Tuning a minibinder against a MarR-type protein

The target is a MarR-type helix-turn-helix protein from Actinomycetes, possibly one domain of a longer chain. The site is mostly helical, combining a largely hydrophobic stretch with a polar patch of serine, asparagine and arginine.

Target sequence: MTRDEEPEWLSQQEKETWTGLAALMLLLPGKLDAAMRPVDLTLFEYLTLSHLSEAAEHRIRMSDLAFLANGSLSRLSNVVKRFEQRGWVTRSPDPDDGRYTIAELTEAGYRLVVEAAPIHVRSVRELVLDRLTVTDQKTLARIAGKLRVVHPSMG

Starting binder, 67 residues: ETFYDVIERLYLELNRDRDGNLTREEYLERFDRAFAEYREENPEDIDPEEFFEQYEWFRSLFIALFQ

Predicted complex (target, then binder):
Amino acid sequence: MTRDEEPEWLSQQEKETWTGLAALMLLLPGKLDAAMRPVDLTLFEYLTLSHLSEAAEHRIRMSDLAFLANGSLSRLSNVVKRFEQRGWVTRSPDPDDGRYTIAELTEAGYRLVVEAAPIHVRSVRELVLDRLTVTDQKTLARIAGKLRVVHPSMG
Amino acid sequence: ETFYDVIERLYLELNRDRDGNLTREEYLERFDRAFAEYREENPEDIDPEEFFEQYEWFRSLFIALFQ
Repeated sequence: MTRDEEPEWLSQQEKETWTGLAALMLLLPGKLDAAMRPVDLTLFEYLTLSHLSEAAEHRIRMSDLAFLANGSLSRLSNVVKRFEQRGWVTRSPDPDDGRYTIAELTEAGYRLVVEAAPIHVRSVRELVLDRLTVTDQKTLARIAGKLRVVHPSMG
Repeated sequence: ETFYDVIERLYLELNRDRDGNLTREEYLERFDRAFAEYREENPEDIDPEEFFEQYEWFRSLFIALFQ
């Protein structure tokens, strides 16, 4: 096989960098998810409620919430349907454009986020932050900033 | 056993085979079989569309790790 017919493979250092990052993407979500067991939420469910609680008036379009929670609109819709059944979220047409659906966090949903947030924060510290020096944390934040995908509506 | 428990088990199996005896196709066959078993054992699991999206995402990461 000639050089022109082969892809340009990763160097050893590039491979170490990529495989380290990929392993975190594979394993860290499950450990963060397991930590939410005491409040009977999946990680995706918790992050969805958390983003909604940070939105102005606890209200946001379903499409924007899906982007923030890093899930498809279909996945989010199924999760929000369960939240509606539990009384944590309501949905209504956007008063400014009825083609869009607004998700709104209820008082009960907000109280659940308040209960769950300390558990999530503790897990982030135990699984990630406490393992890092201050210098490591600053470097990681800088690197993550370079790699972050920015939502188009946020500029 | 959750979706993520299966992911962790597959990662550990891949990591343990660092001698390189398995091909990419063999790793993918193990991945696909494990999740077929997961679906059979957990028929009331997450929505099929949500499962498929997560399955495809993690499958692509396993392919990337093999390279």

Every structure and binding effect here is computed, and none is measured. Each candidate adds mutations to the incumbent, the best design so far, and is compared with it. Mutations always belong to the binder.

Problem: Is Tyr11Phe + Glu53Leu deleterious to binding?

Solution: Yes, it is predicted to be deleterious, and the incumbent stays. In the binder's first helix, Tyr11 lies against the target's Ala23, Leu26 and Leu27. In the third, Glu53 hydrogen-bonds to the target's Ser72, which leucine cannot do. The candidate has no reliable modelled placement, so either mutation could be responsible.

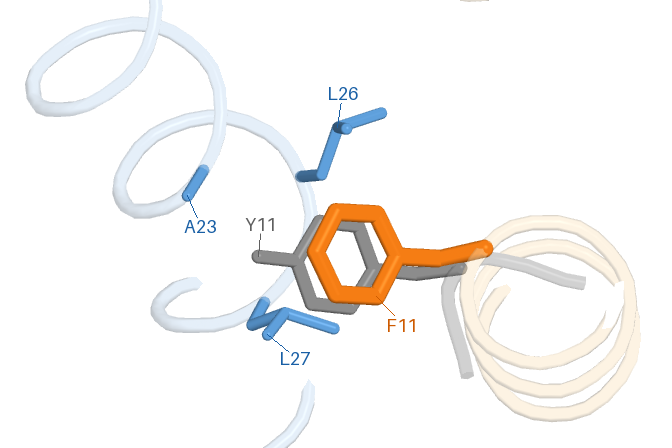
Tyr11Phe beside the target's Ala23, Leu26 and Leu27, with the old side chain gray, the new one orange and target residues blue. These views use one predicted model apiece and draw its polar contacts as dashes; a bond that most other predictions lack is treated as absent in the text.

Problem: Would the Phe58Met + Ala64Trp variant lose grip on the target?

Solution: Yes, its predicted grip loosens greatly. In the third helix, Phe58 rests on the target's Leu26 and Ala64 on its Trp18. The candidate cannot be docked with confidence. Losing a flat ring may matter, as may crowding a tryptophan into an alanine's space.

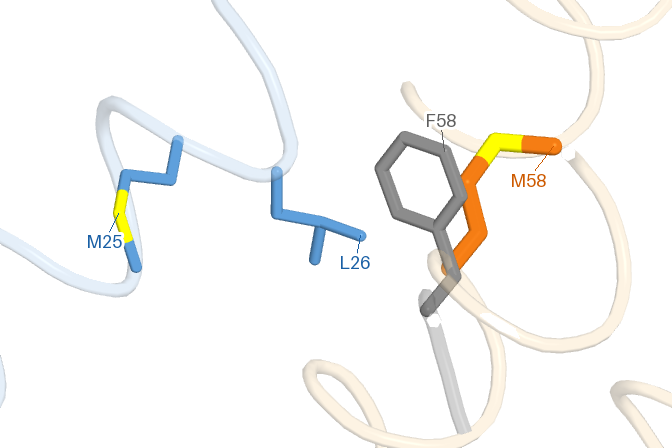
Phe58Met with the target's Met25 and Leu26.

Problem: True or false: Leu61Val + Ala64Ser makes a weaker binder.

Solution: False, it is predicted to be stronger and becomes the incumbent. Val61 keeps leucine's contacts with the target's Met25 and Leu26 and adds Ala22. Ser64 stays against the target's Trp18 and now hydrogen-bonds to it. The binder's Trp57 and Phe58 gain contact with the target's Met25 and Pro29 respectively, while its Glu8 loses a salt bridge to Lys31. Small side chains may let the third helix settle more snugly.

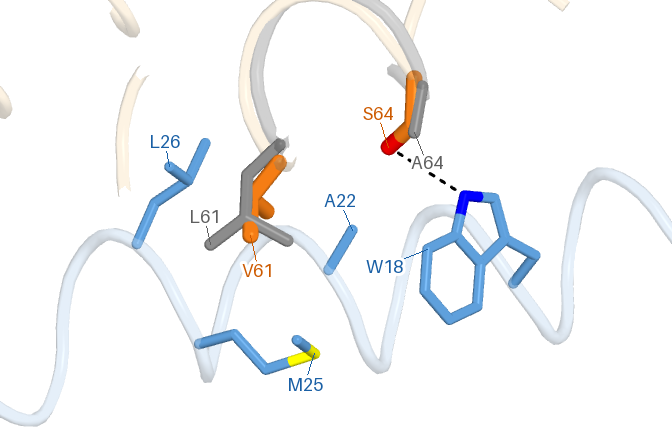
Leu61Val + Ala64Ser with the target's Trp18, Ala22, Met25 and Leu26.

Problem: Is Ile7Val + Glu53Asp something I'd regret ordering?

Solution: Probably, as predicted binding gets worse. Val7, in the first helix, still meets the target's Leu26. The incumbent's Glu53 hydrogen-bonds to the target's Ser72, including its backbone, and leans on Ser72 and Arg75. The shorter aspartate keeps only a hydrogen bond to Ser72. The binder's Phe58 also leaves Pro29, though its Glu8 salt bridge returns and its Phe62 reaches Leu26.

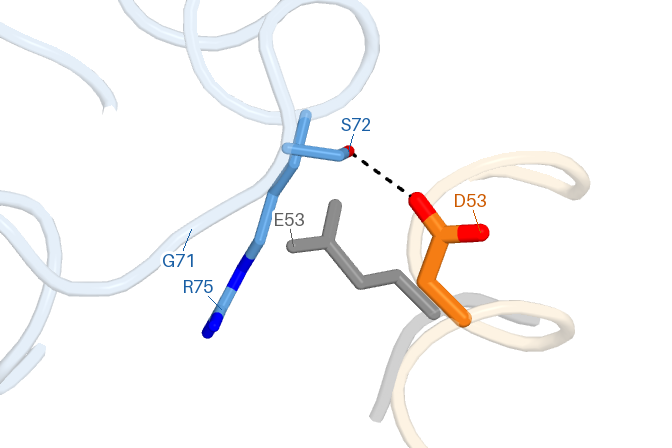
Glu53Asp with the target's Gly71, Ser72 and Arg75.

Problem: Does Asp5Asn + Glu53Asp harm binding?

Solution: Yes, the prediction is worse. Position 5, in the first helix, makes no lasting target contact either way. Asp53 again gives up the target's Arg75 and Ser72 backbone, which suggests that lost reach costs more here than the restored Glu8 salt bridge repays.

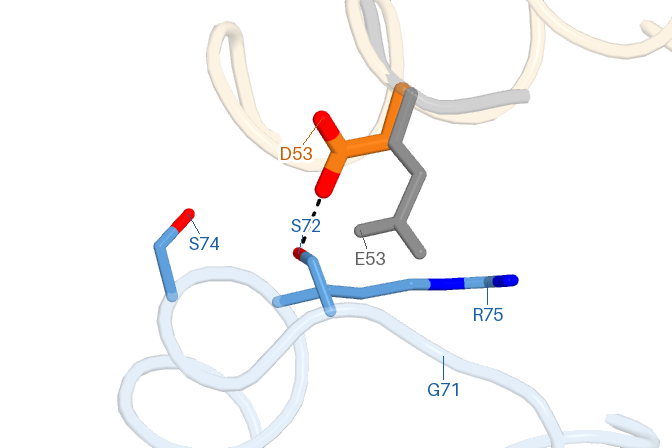
Glu53Asp with the target's Gly71, Ser72, Ser74 and Arg75.

Problem: If Thr2Val + Asp5Ala were made, would the grip loosen?

Solution: Yes, sharply, according to the prediction, which finds no dependable binding position. Thr2, at the binder's tip, only grazes the target's Arg37, and Asp5 has no regular partner. These contacts do not explain so large a drop.

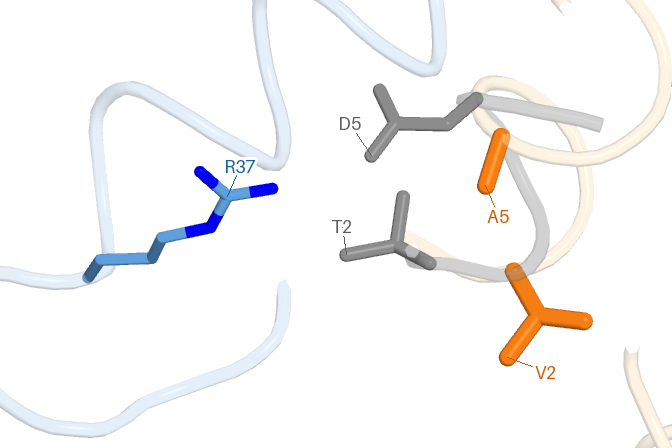
Thr2Val + Asp5Ala near the target's Arg37, with the variant laid onto the earlier design's pose.

Problem: True or false: Glu53Ser + Phe58Arg weakens binding.

Solution: True, in the model it weakens. Ser53 lets go of the target's Ser72 and Arg75. Arg58 keeps the target's Leu26 but loses Pro29, and its charge seems ill suited to that oily surface. Elsewhere, the binder's Tyr11, Asp47 and Glu49 lose contacts with Leu26, Asn78 and Ser74 respectively. Salt bridges from its Asp5 to Arg37 and Glu8 to Lys31, plus Phe62 touching Leu26, do not compensate.

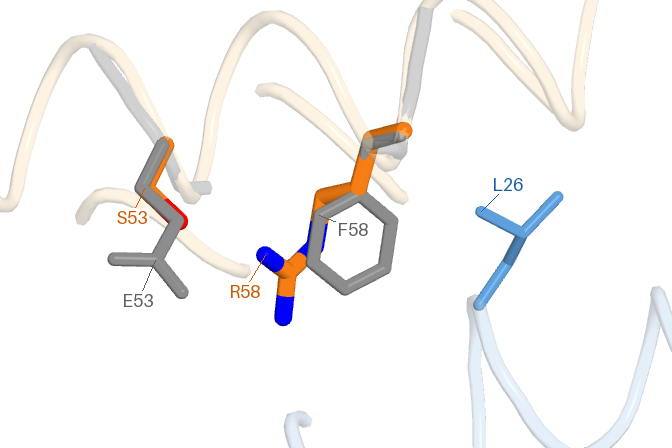
Glu53Ser + Phe58Arg with the target's Leu26, the old binder laid onto the new pose.

Problem: Would I regret ordering Ile7Met + Gln54Asn?

Solution: Probably, since computed binding is far worse and the placement uncertain. The incumbent's Ile7 touches the target's Leu26, and its Gln54, in the third helix, lies along Arg75. Methionine is floppier than isoleucine and asparagine shorter than glutamine, so either might unsettle its contact.

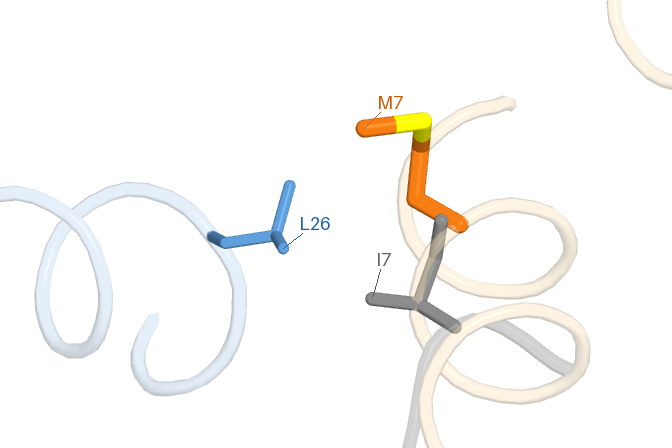
Ile7Met with the target's Leu26.

Problem: Is Glu53His + Ser64Leu deleterious?

Solution: Yes, it is predicted to be severely so, with no trustworthy docking. Histidine removes the negative charge beside the target's Ser72 and Arg75. Leucine adds bulk and cannot make serine's hydrogen bond to the target's Trp18. Both are plausible causes.

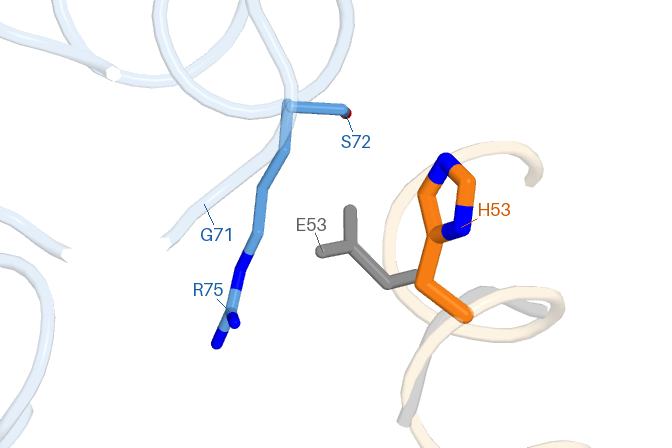
Glu53His with the target's Gly71, Ser72 and Arg75, the variant laid onto the earlier design's pose.

Problem: Would a Tyr11Lys + Val61Ile variant lose grip?

Solution: Yes, its modelled grip is far looser and its position unresolved. Lysine puts a charge where a ring covered the target's Ala23, Leu26 and Leu27. Isoleucine enlarges the side chain facing the target's Ala22, Met25 and Leu26. The charge looks the likelier culprit, since the similarly sized leucine was accommodated at 61.

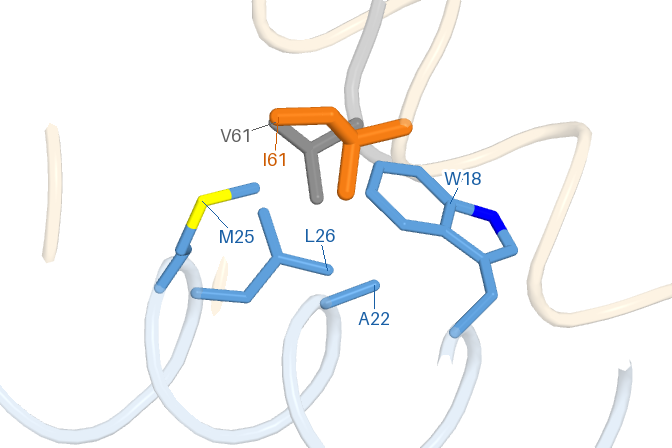
Val61Ile with the target's Trp18, Ala22, Met25 and Leu26.

Problem: True or false: Thr2Ile + Glu53Ala + Leu65Phe makes a weaker binder.

Solution: True, it is predicted to be much weaker, and no convincing complex emerges. Thr2 merely brushes the target's Arg37, but alanine cannot form Glu53's hydrogen bonds to Ser72. Phenylalanine may also be too large where Leu65, near the binder's end, meets the target's Thr19 and Ala22.

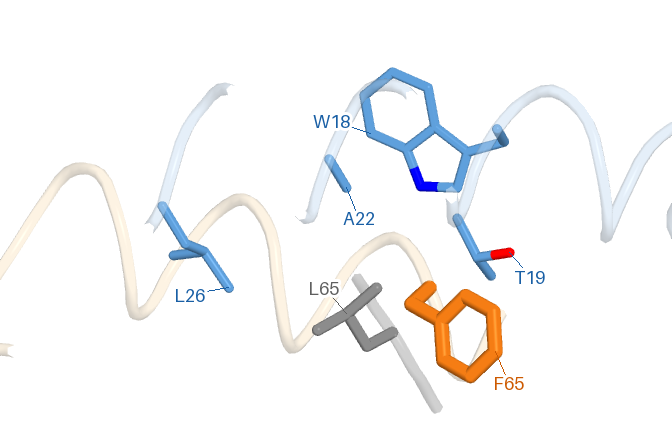
Leu65Phe with the target's Trp18, Thr19, Ala22 and Leu26, the variant laid onto the earlier design's pose.

Problem: Is Tyr27Phe + Glu49Ala + Trp57Phe an order I'd regret?

Solution: No, it improves predicted binding and becomes the incumbent. Position 27, in the second helix, stays clear of the target. In the third, Ala49 gives up a hydrogen bond to the target's Ser74 and only skims Ser74 and Asn78. Phe57 meets the target's Met25 as tryptophan did, and the binder's Phe62 gains Leu26. The smaller ring may improve the hydrophobic fit, but no mutation can be singled out.

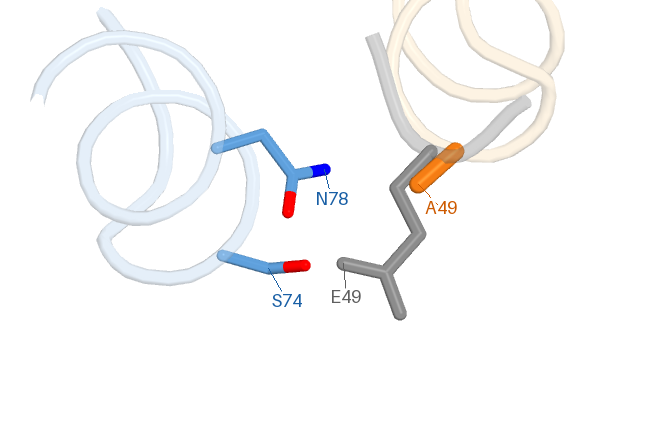
Glu49Ala with the target's Ser74 and Asn78.

Problem: Is Pro43Ala + Gln54Leu detrimental to binding?

Solution: No, it is predicted to be advantageous and takes over as incumbent. Position 43, in the second helix, has no steady target partner before or after. Leu54 lies against the target's Arg75 as glutamine did, and may suit the arginine's hydrocarbon stem. The binder's Asp47 gains a salt bridge to Arg82, Ala49 settles onto Ser74, and Glu53 now touches Gly71 and pairs with Arg75's charge. Replacing the rigid proline could also help the loop carrying Asp47 adjust.

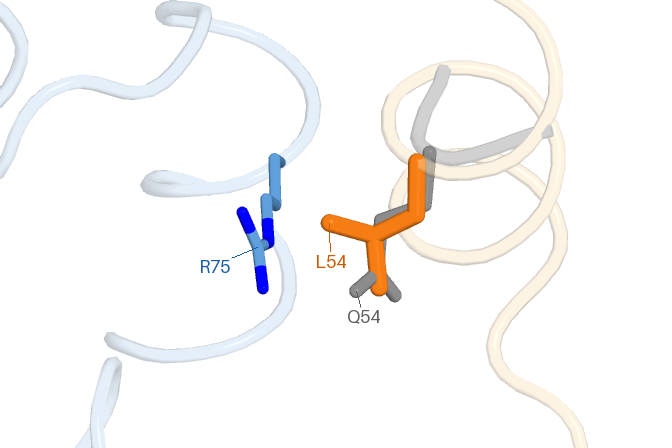
Gln54Leu with the target's Arg75.

Problem: If Ile7Val + Glu53Asp were made on this incumbent, would it lose grip?

Solution: No, its predicted grip stays about the same, and the incumbent remains. Val7 still touches the target's Leu26. Asp53 loses the target's Gly71 and the Arg75 salt bridge, and the binder's Leu54 slips off Arg75. This time, however, aspartate keeps the Ser72 backbone bond and still leans on Ser72 and Arg75, which may be why a previously harmful pair is tolerated.

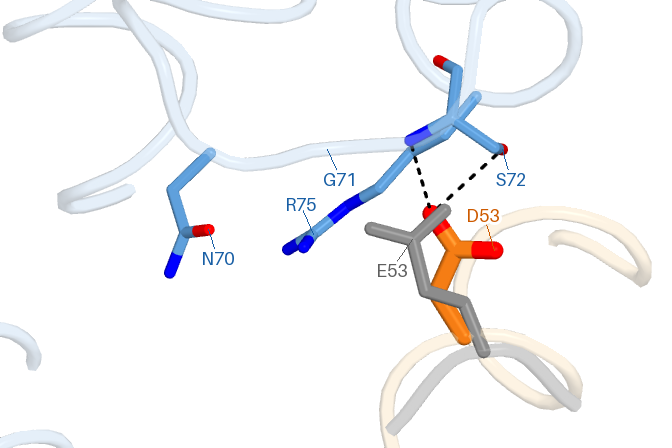
Glu53Asp with the target's Asn70, Gly71, Ser72 and Arg75.

Problem: True or false: Leu22Ile + Arg30Ile + Glu53Asp weakens binding.

Solution: False; predicted binding barely shifts, and the mutations are not kept. Position 22, in a loop, and position 30, in the second helix, lie outside the interface. Asp53 again holds the target's Ser72 and touches Arg75 without the salt bridge.

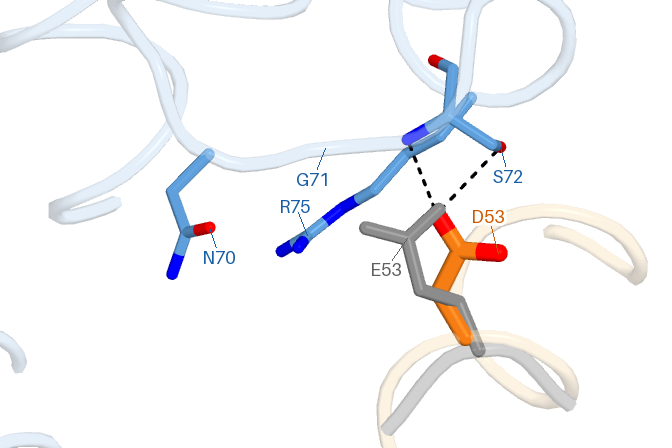
Glu53Asp beside the target's Asn70, Gly71, Ser72 and Arg75.

Problem: Would I regret ordering Arg30Ile + Glu53Asp?

Solution: Not really; expected binding is essentially unchanged, so the incumbent stays. Ile30 does not engage the target, and Asp53 behaves as before at the target's Ser72 and Arg75. Restoring the binder's Leu22 makes no evident difference.

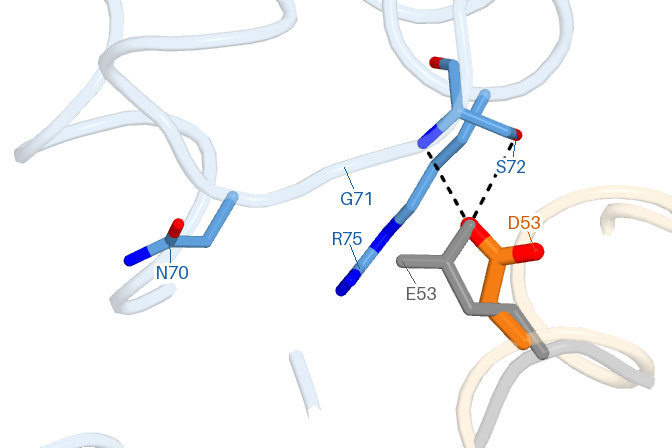
Glu53Asp facing the target's Asn70, Gly71, Ser72 and Arg75.

The best design carries Tyr27Phe + Pro43Ala + Glu49Ala + Gln54Leu + Trp57Phe + Leu61Val + Ala64Ser. It is predicted to bind far better than the start, with a confidently modelled interface.

Final sequence: ETFYDVIERLYLELNRDRDGNLTREEFLERFDRAFAEYREENAEDIDPAEFFELYEFFRSVFISLFQ

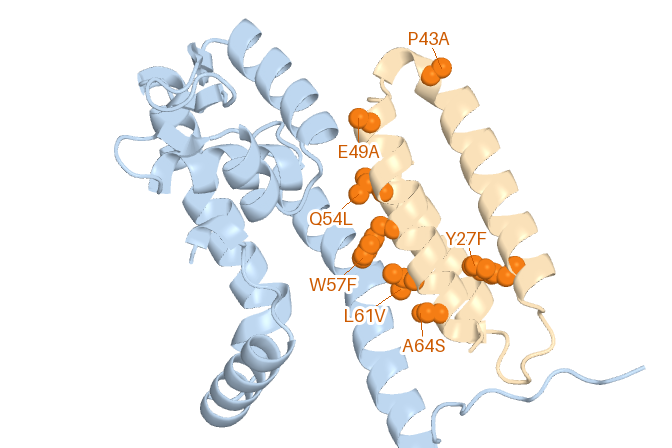
The final complex, with the target pale blue, the binder pale orange and side chains that differ from the start as orange spheres.

The predictions favor hydrophobic cover around the target's Leu26, supplied by the binder's Ile7, Tyr11, Phe58, Val61 and Phe62. The binder's Phe57 extends that cover to Met25, and its Tyr4 to Pro29, Gly30 and Asp33. Facing the target's Trp18, position 64 appears to want a small hydrogen-bonding residue such as serine.

At the polar patch, they favor acidic binder residues: Asp47 for the target's Asn78 and Arg82, Glu50 for Arg75, and Glu53 for Ser72 and Arg75. Aspartate at 53 is tolerated only where it keeps the Ser72 backbone bond and the Arg75 contact. Small Ala49 and hydrophobic Leu54 fit alongside.

Since mutations always come in groups, the warnings are inferences: avoid positive charge at binder positions 11 and 58, extra bulk at 64 and 65, and loss of the acid at 53.